A nanobody against a Campylobacterota plasmid stabilization protein

The starting design is a 119-residue nanobody that rests its three binding loops, the CDRs, against a plasmid stabilization protein from Campylobacterota.

Target: MYHLKLSSKARKFIVKRTPKEQVKLIAIFEALQENPYNNTLDTKPMKGVTTNHYRLRFGKYRFIYEVIDNELLIFVEDGDSRGDIYKK

Starting design: QVQLAETGGGLVQPGGARTLSCAASESLSESKIYGWYRQAPGKPRELVAEILPLDWKKYGDSLKGRFTISRDNAANTVNLQMNNLAPEDTALYYCNALVYRNGDDYDYWGQGTQVTVSS

In silico complex, binder last:
């Protein structure tokens, strides 16, 4: 099982969701924590970066996650924000 | 406005145990994230443990299953049980609440409680 870490944006995203949305989102994150390569989730590798970066869709929102060793780092990509975490 | 007050700090012998308690001025909510953070001198503040909605618990990297976070809704407290304490656990421990209200998010912090593990 991977050690899951959430960004500050990911935490803020979670608290803004309805309880019903929170149930769905947490189930997805727990599934990623068990297997980040789970092909039953709406995920894709990110082009133009190393092979350890992936995108997950949740409704109109996207998350970026990074798998390094036994760690799973989760970041939020808003649909309107262009979602480029490298512009920071 | 959420006020958080930590108690339970103090001097502990290596291998000892301690429970920190964080009293909240508002009722605890499943829609909020509550956490414990710590900061040792000269180091950045780091996550110790947090409770997310649905009682989903996450722990910091270096704790190796020694710490347990819990919520007591009747007492209106967020508690941190610390076991098998070592000198590297010496730090100022802070309670935190992340709250969404009025279209915005807010972080609230307590004043901190010192835990010192003697050598």
């Amino acid at each position: 099982m991977y050690h899951l870490k959430l960004s500050s944006k990911a935490r803020k995203f979670i608290v803004k969701r309805t309880p019903k949305e929170q149930v769905k989102l947490i189930a997805i994150f727990e599934a990623l924590q068990e297997n980040p390569y789970n092909n039953t989730l709406d995920t894709k590798p990110m082009k133009g970066v190393t092979t350890n970066h992936y995108r997950l869709r949740f409704g109109k929102y996207r998350f970026i996650y990074e798998v390094i060793d036994n760690e799973l780092l989760i970041f939020v990509e808003d649909g309107d924000s262009r979602g480029d975490i490298y512009k920071k | 406005q959420v006020q958080l007050a930590e108690t339970g700090g103090g001097l502990v012998q290596p291998g000892g145990a301690r429970t920190l308690s964080c009293a909240a001025s508002e009722s605890l909510s499943e829609s909020k994230i509550y956490g414990w953070y710590r900061q040792a001198p000269g180091k950045p503040r780091e996550l110790v443990a947090e409770i997310l909605p649905l009682d989903w618990k996450k722990y910091g990297d270096s704790l190796k299953g020694r710490f347990t976070i819990s919520r007591d809704n009747a007492a209106n407290t967020v508690n941190l049980q610390m076991n098998n304490l070592a000198p590297e656990d010496t730090a100022l421990y802070y309670c935190n609440a992340l709250v969404y209200r009025n279209g915005d998010d807010y972080d609230y912090w307590g004043q901190g409680t010192q835990v010192t593990v003697s050598s």

Numbering is sequential along each chain. The binder's CDR1 and CDR3 meet a basic helical stretch of the target, from Arg11 to Lys16. CDR2 covers a hydrophobic patch around target Ile26 and reaches the strand carrying His3 and Leu4. All structures and binding outcomes here are predictions, with no affinity measurements behind them.

Step 1 is Leu54Ile/Trp56Tyr in CDR2. Leu54 lies against target Val23 and Ile26, while Trp56 covers target Leu4, Ile26 and Phe29 and hydrogen-bonds to Glu30. Predicted binding deteriorates sharply relative to the start, which remains the current lead. No reliable pose emerges, so contacts cannot say which change is responsible.

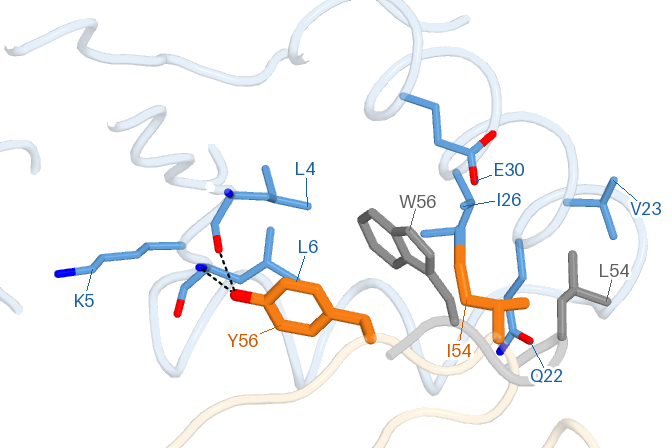
Leu54Ile/Trp56Tyr near target Val23, Ile26 and Glu30, with old side chains gray, new ones orange and target residues blue. The close-ups each come from a single predicted structure, whose polar contacts are dashed; the text follows the consensus of the predictions, so the two can differ.

Step 2 is Leu98Val/Asp105Pro in CDR3. Leu98 touches target Arg11, Lys12 and Val15, and Asp105 forms salt bridges with target Lys12 and Lys16. The takeaway is much poorer predicted binding. The binder cannot be placed with confidence, but removing an acid beside these lysines is a plausible cost.

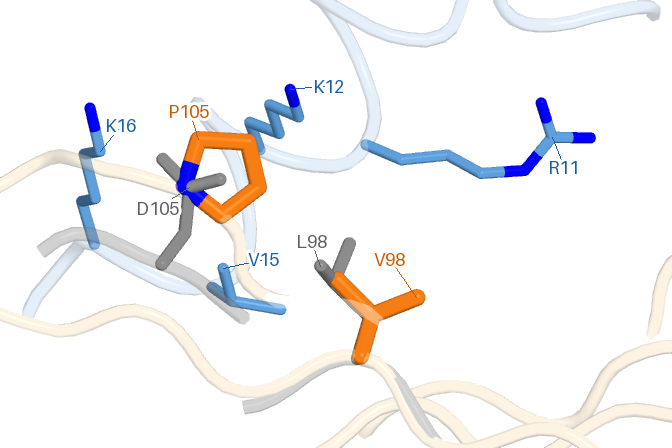
Leu98Val/Asp105Pro laid onto the earlier pose, beside target Arg11, Lys12, Val15 and Lys16.

Step 3 is Pro53Trp/Leu54Tyr. Pro53 in CDR2 sits against target Ile14 and Gln22, and Leu54 against Val23 and Ile26. Per the model, binding moves far downward. There is no dependable pose; perhaps two large rings overfill the space beside the helices.

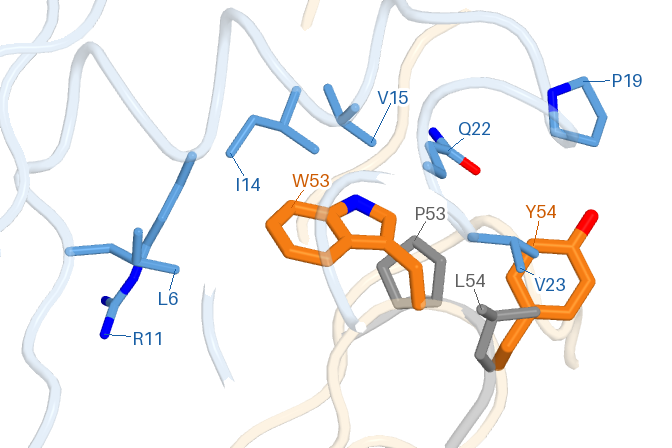
Pro53Trp/Leu54Tyr near target Ile14, Gln22 and Val23.

Step 4 is Ile33Val/Tyr100Asp. Ile33 in CDR1 contacts target Arg11 and Val15, and Tyr100 in CDR3 contacts target Val15 and Lys16. Binding of the target is predicted to deteriorate. Val33 keeps only Val15, while Asp100 keeps the tyrosine's partners. Binder Gly103 gains a backbone hydrogen bond to target Lys16, but binder Tyr59 loses its bond to target His3. The lost contacts may outweigh the gain.

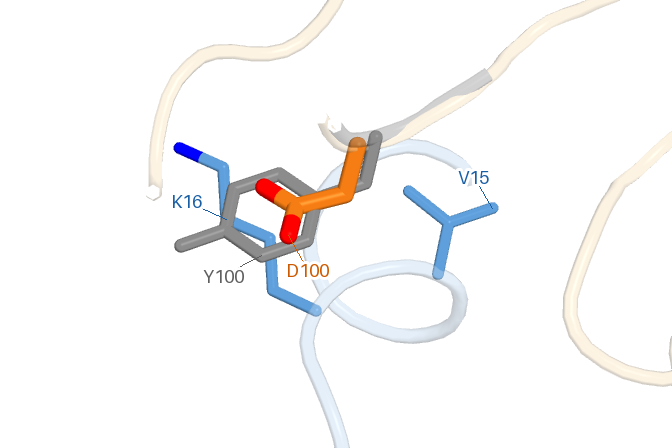
Tyr100Asp beside target Val15 and Lys16.

Step 5, Ile33Glu/Pro53Ser, replaces the isoleucine on target Arg11 and Val15 and the proline on target Ile14 and Gln22. The upshot is a large loss of predicted binding. No trustworthy pose results, though both changes plausibly cost hydrophobic contact with the helix.

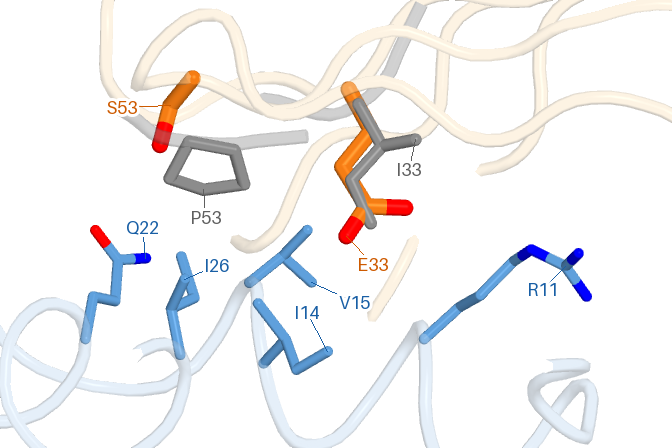
Ile33Glu/Pro53Ser laid onto the earlier pose, near target Arg11, Ile14, Val15 and Gln22.

Step 6 is Ser31Asn/Lys58Ile. Ser31 in CDR1 grazes target Val15 and Gln22, and Lys58 in CDR2 hydrogen-bonds to target Gln33. Modelled binding moves upward, and this design becomes the current lead. Asn31 only brushes Val15, whereas Ile58 settles against target Leu4 and Leu6. Trading a polar contact for hydrophobic packing on the strand probably helps, although neither change is tested alone.

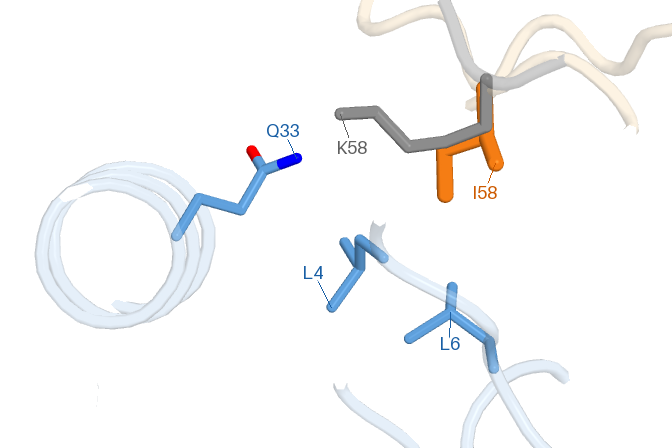
Lys58Ile with target Leu4, Leu6 and Gln33.

Step 7 is Ile58Thr/Leu98Phe. In the current lead, Ile58 covers target Leu4 and Leu6, and Leu98 meets target Arg11 and Lys12. Predicted binding deteriorates. Thr58 scarcely reaches the leucines, and Phe98 exchanges Arg11 for Val15. Binder Trp56 picks up target Leu6, apparently too little to compensate.

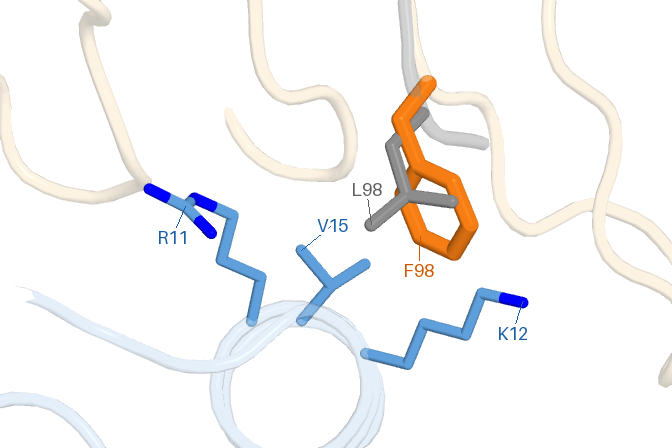
Leu98Phe beside target Arg11, Lys12 and Val15.

Step 8 is Ile33Glu/Tyr100Phe. Both old residues touch target Val15, with Ile33 also on Arg11 and Tyr100 on Lys16. The takeaway is far weaker predicted binding. Glu33 hardly meets its neighbours and forms no salt bridge with Arg11, while Phe100 retains only Lys16. Binder Pro53 gains target Val15, but this stretch may need the isoleucine's nonpolar bulk.

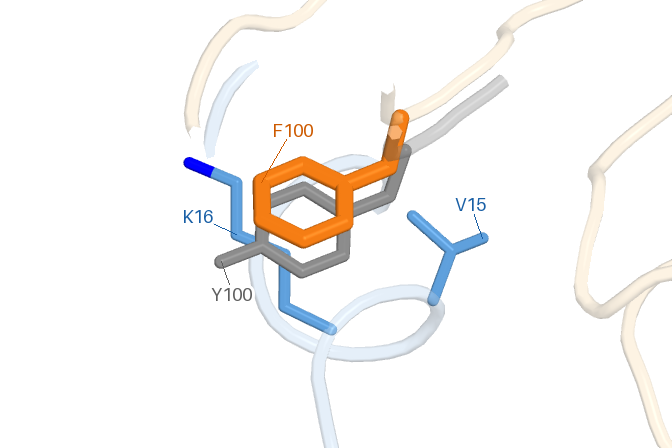
Tyr100Phe with target Val15 and Lys16.

Step 9 is Pro53Leu/Tyr100Arg. Pro53 now rests on target Gln22, and Tyr100 on Val15 and Lys16. Per the model, binding falls steeply. Leu53 adds target Pro19, but binder Leu54 loses target Ile26. Arg100 puts positive charge near target Lys16, and binder Asp105 loses its bridge to target Lys12. Disturbed packing and repulsion could both contribute.

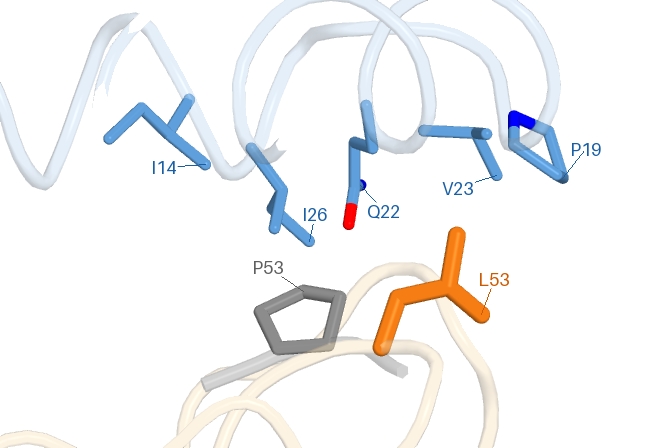
Pro53Leu near target Pro19, Gln22 and Ile26.

Step 10 is Leu54Val/Tyr100Trp. Leu54 spans target Gln22, Val23 and Ile26, while Tyr100 lies on Val15 and Lys16. Computed binding deteriorates greatly. Val54 touches target Pro19 and Gln22, Trp100 meets Arg11, Lys12 and Val15, and binder Asp61 loses its salt bridge to target Lys5. Valine may be too short to reach the hydrophobic patch.

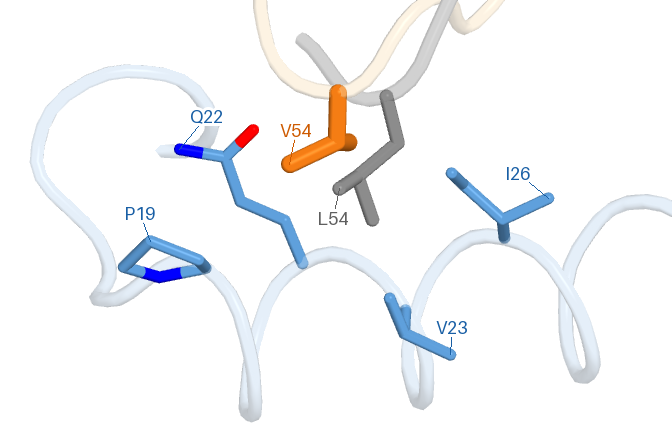
Leu54Val with target Pro19, Gln22, Val23 and Ile26.

Step 11 is Tyr59His/Leu98Trp. Tyr59 in CDR2 makes a backbone hydrogen bond to target His3, and Leu98 contacts target Arg11 and Lys12. The upshot is weaker predicted binding. His59 loses that bond and only skims target Leu4. Trp98 lies on Lys12 and Val15, and binder Asp105 loses its bridge to target Lys16. As with phenylalanine, a ring at 98 seems to cost the Arg11 contact.

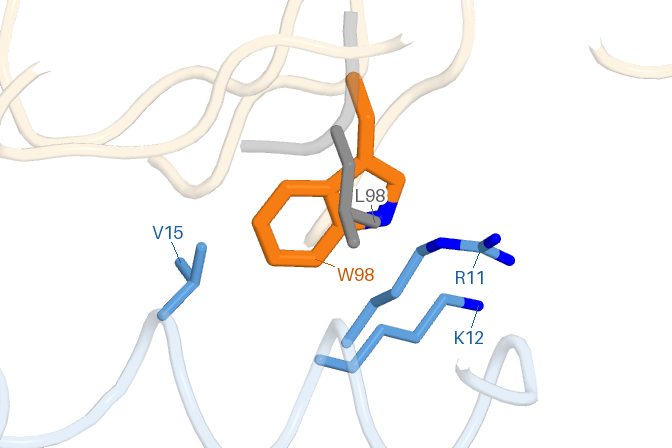
Leu98Trp beside target Arg11, Lys12 and Val15.

Step 12 is Asn31Phe/Tyr100Gly. Asn31 brushes target Val15, while Tyr100 leans on Val15 and Lys16. Modelled binding moves neither up nor down appreciably, so the current lead stays. Phe31 meets target Pro19 and Gln22, with a backbone hydrogen bond to the latter. Gly100 keeps almost no contact, and binder Asp105 loses its bridge to target Lys12. Gains may offset losses, or the tyrosine may contribute little.

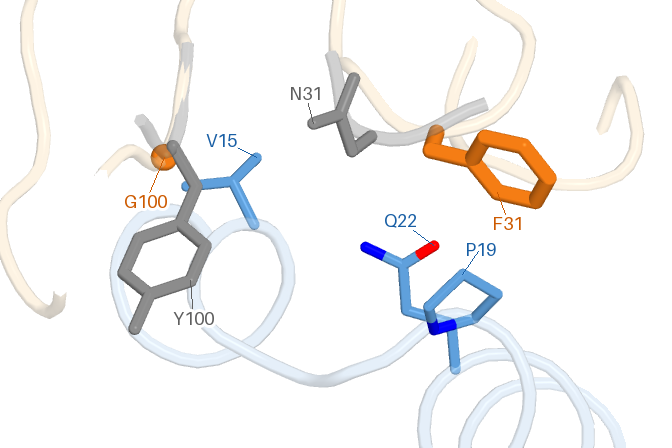
Asn31Phe/Tyr100Gly near target Val15, Pro19 and Gln22, with the old binder laid onto the new pose.

Step 13, Pro53Tyr/Tyr100Arg, replaces the proline on target Gln22 and the tyrosine on target Val15 and Lys16. Predicted binding deteriorates severely. No reliable pose is available, but losing proline's rigidity and adding a cation near a basic helix are both suspects.

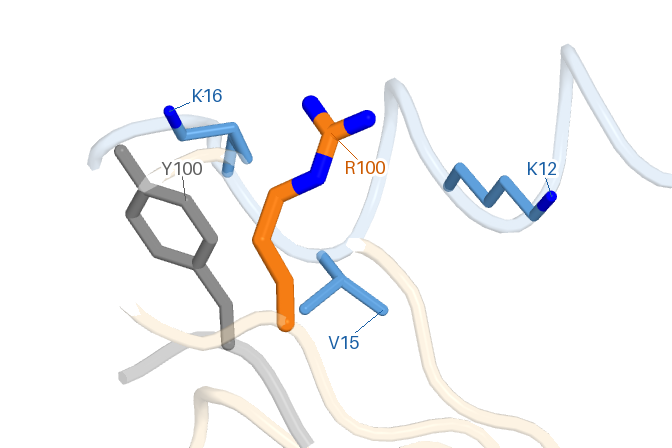
Tyr100Arg near target Lys12, Val15 and Lys16.

Step 14 is Glu50Ile/Tyr100Phe. Glu50 in CDR2 forms a salt bridge with target Arg11, and Tyr100 touches target Val15 and Lys16. The takeaway is a large drop in predicted binding. Phe100 keeps the tyrosine's partners, and Ile50 still touches Arg11 but cannot pair with its charge. The missing bridge is the likelier cause, though it is not isolated.

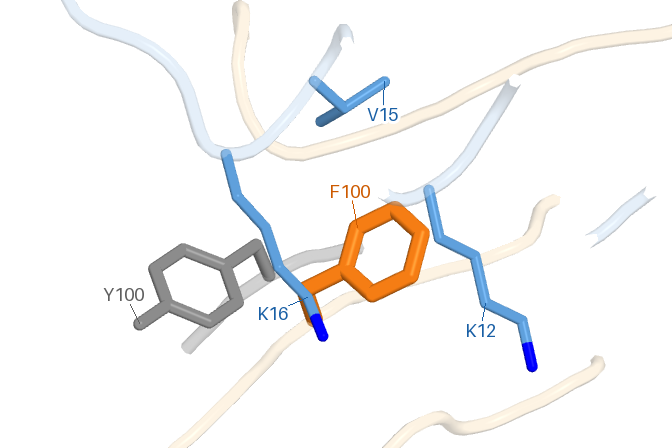
Tyr100Phe beside target Lys12, Val15 and Lys16.

Step 15 is Trp56Tyr/Tyr100Gly. Trp56 covers target Leu4, Ile26 and Phe29, and Tyr100 covers Val15 and Lys16. Per the model, binding moves upward, making this the current lead. Tyr56 lies against target Ile26 and Glu30 and hydrogen-bonds to Gln33, while Gly100 just grazes Val15. Binder Leu52 gains target Leu6 and Ile26, and binder Ile33 gains target Ile14. Smaller residues may let their neighbours seat more closely. Tyr56 also appeared in step 1, so its accompanying changes seem to matter.

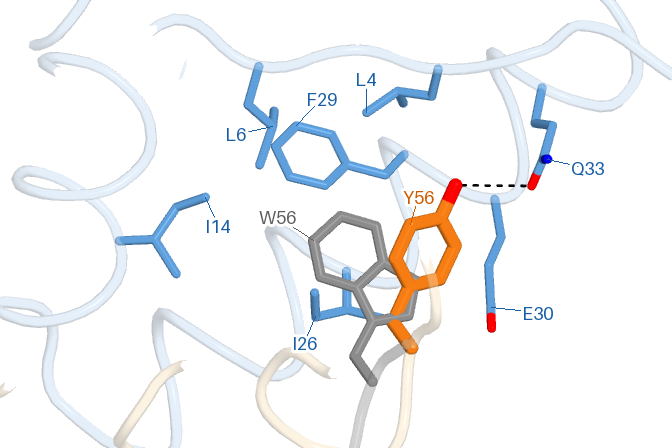
Trp56Tyr among target Leu4, Ile26, Phe29, Glu30 and Gln33.

Step 16 is Tyr56Phe/Gly100Trp. Tyr56 touches target Ile26 and Glu30 and bonds to Gln33, while Gly100 hardly reaches target Val15. Predicted binding remains comparable, and the current lead stays. Phe56 loses the hydrogen bond but adds target Leu4 and Phe29. Trp100 covers target Val15 and Lys16, while binder Asp105 loses its hold on Lys16. These exchanges may roughly cancel.

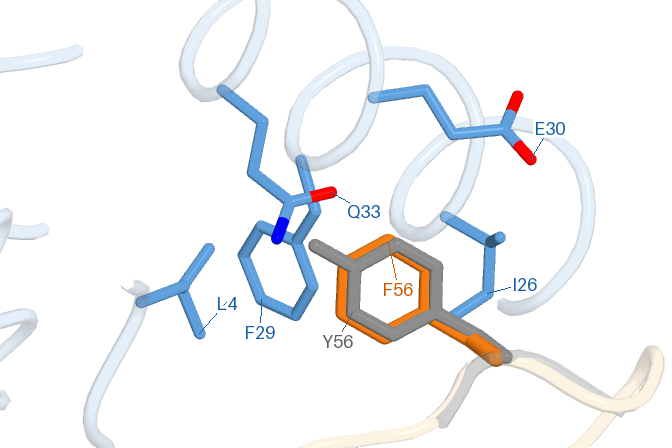
Tyr56Phe among target Leu4, Ile26, Phe29, Glu30 and Gln33.

The best design overall comes from step 15 and carries Ser31Asn/Trp56Tyr/Lys58Ile/Tyr100Gly. It is predicted to bind far better than the start, with moderate confidence in the modelled interface.

Final design: QVQLAETGGGLVQPGGARTLSCAASESLSENKIYGWYRQAPGKPRELVAEILPLDYKIYGDSLKGRFTISRDNAANTVNLQMNNLAPEDTALYYCNALVGRNGDDYDYWGQGTQVTVSS

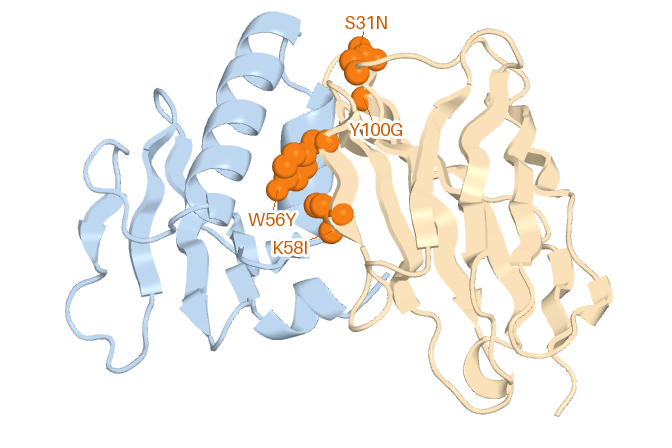
The whole final complex, with the target pale blue, the binder pale orange and side chains that differ from the start as orange spheres.

The predictions favor a binder that covers the target's Leu4, Leu6, Val23, Ile26 and Phe29 with medium-sized hydrophobic side chains, here Leu52, Leu54 and Ile58, alongside tyrosine or phenylalanine at 56. At the basic helix they favor binder Ile33, Pro53 and Leu98 for packing, with Glu50 paired to target Arg11 and Asp105 to target Lys12 and Lys16. At the edges, binder Tyr59, Asp61 and Asp107 make polar contacts with target His3, Lys5 and Lys88, respectively. Binder positions 31 and 100 look more permissive, with glycine sufficient at 100.

Because the changes came in pairs, the cautions are inferences. The predictions argue against replacing the binder's Pro53 or Leu54, shrinking or charging Ile33, putting a ring at 98, removing the acids at 50 and 105, or bringing positive charge close to target Lys16.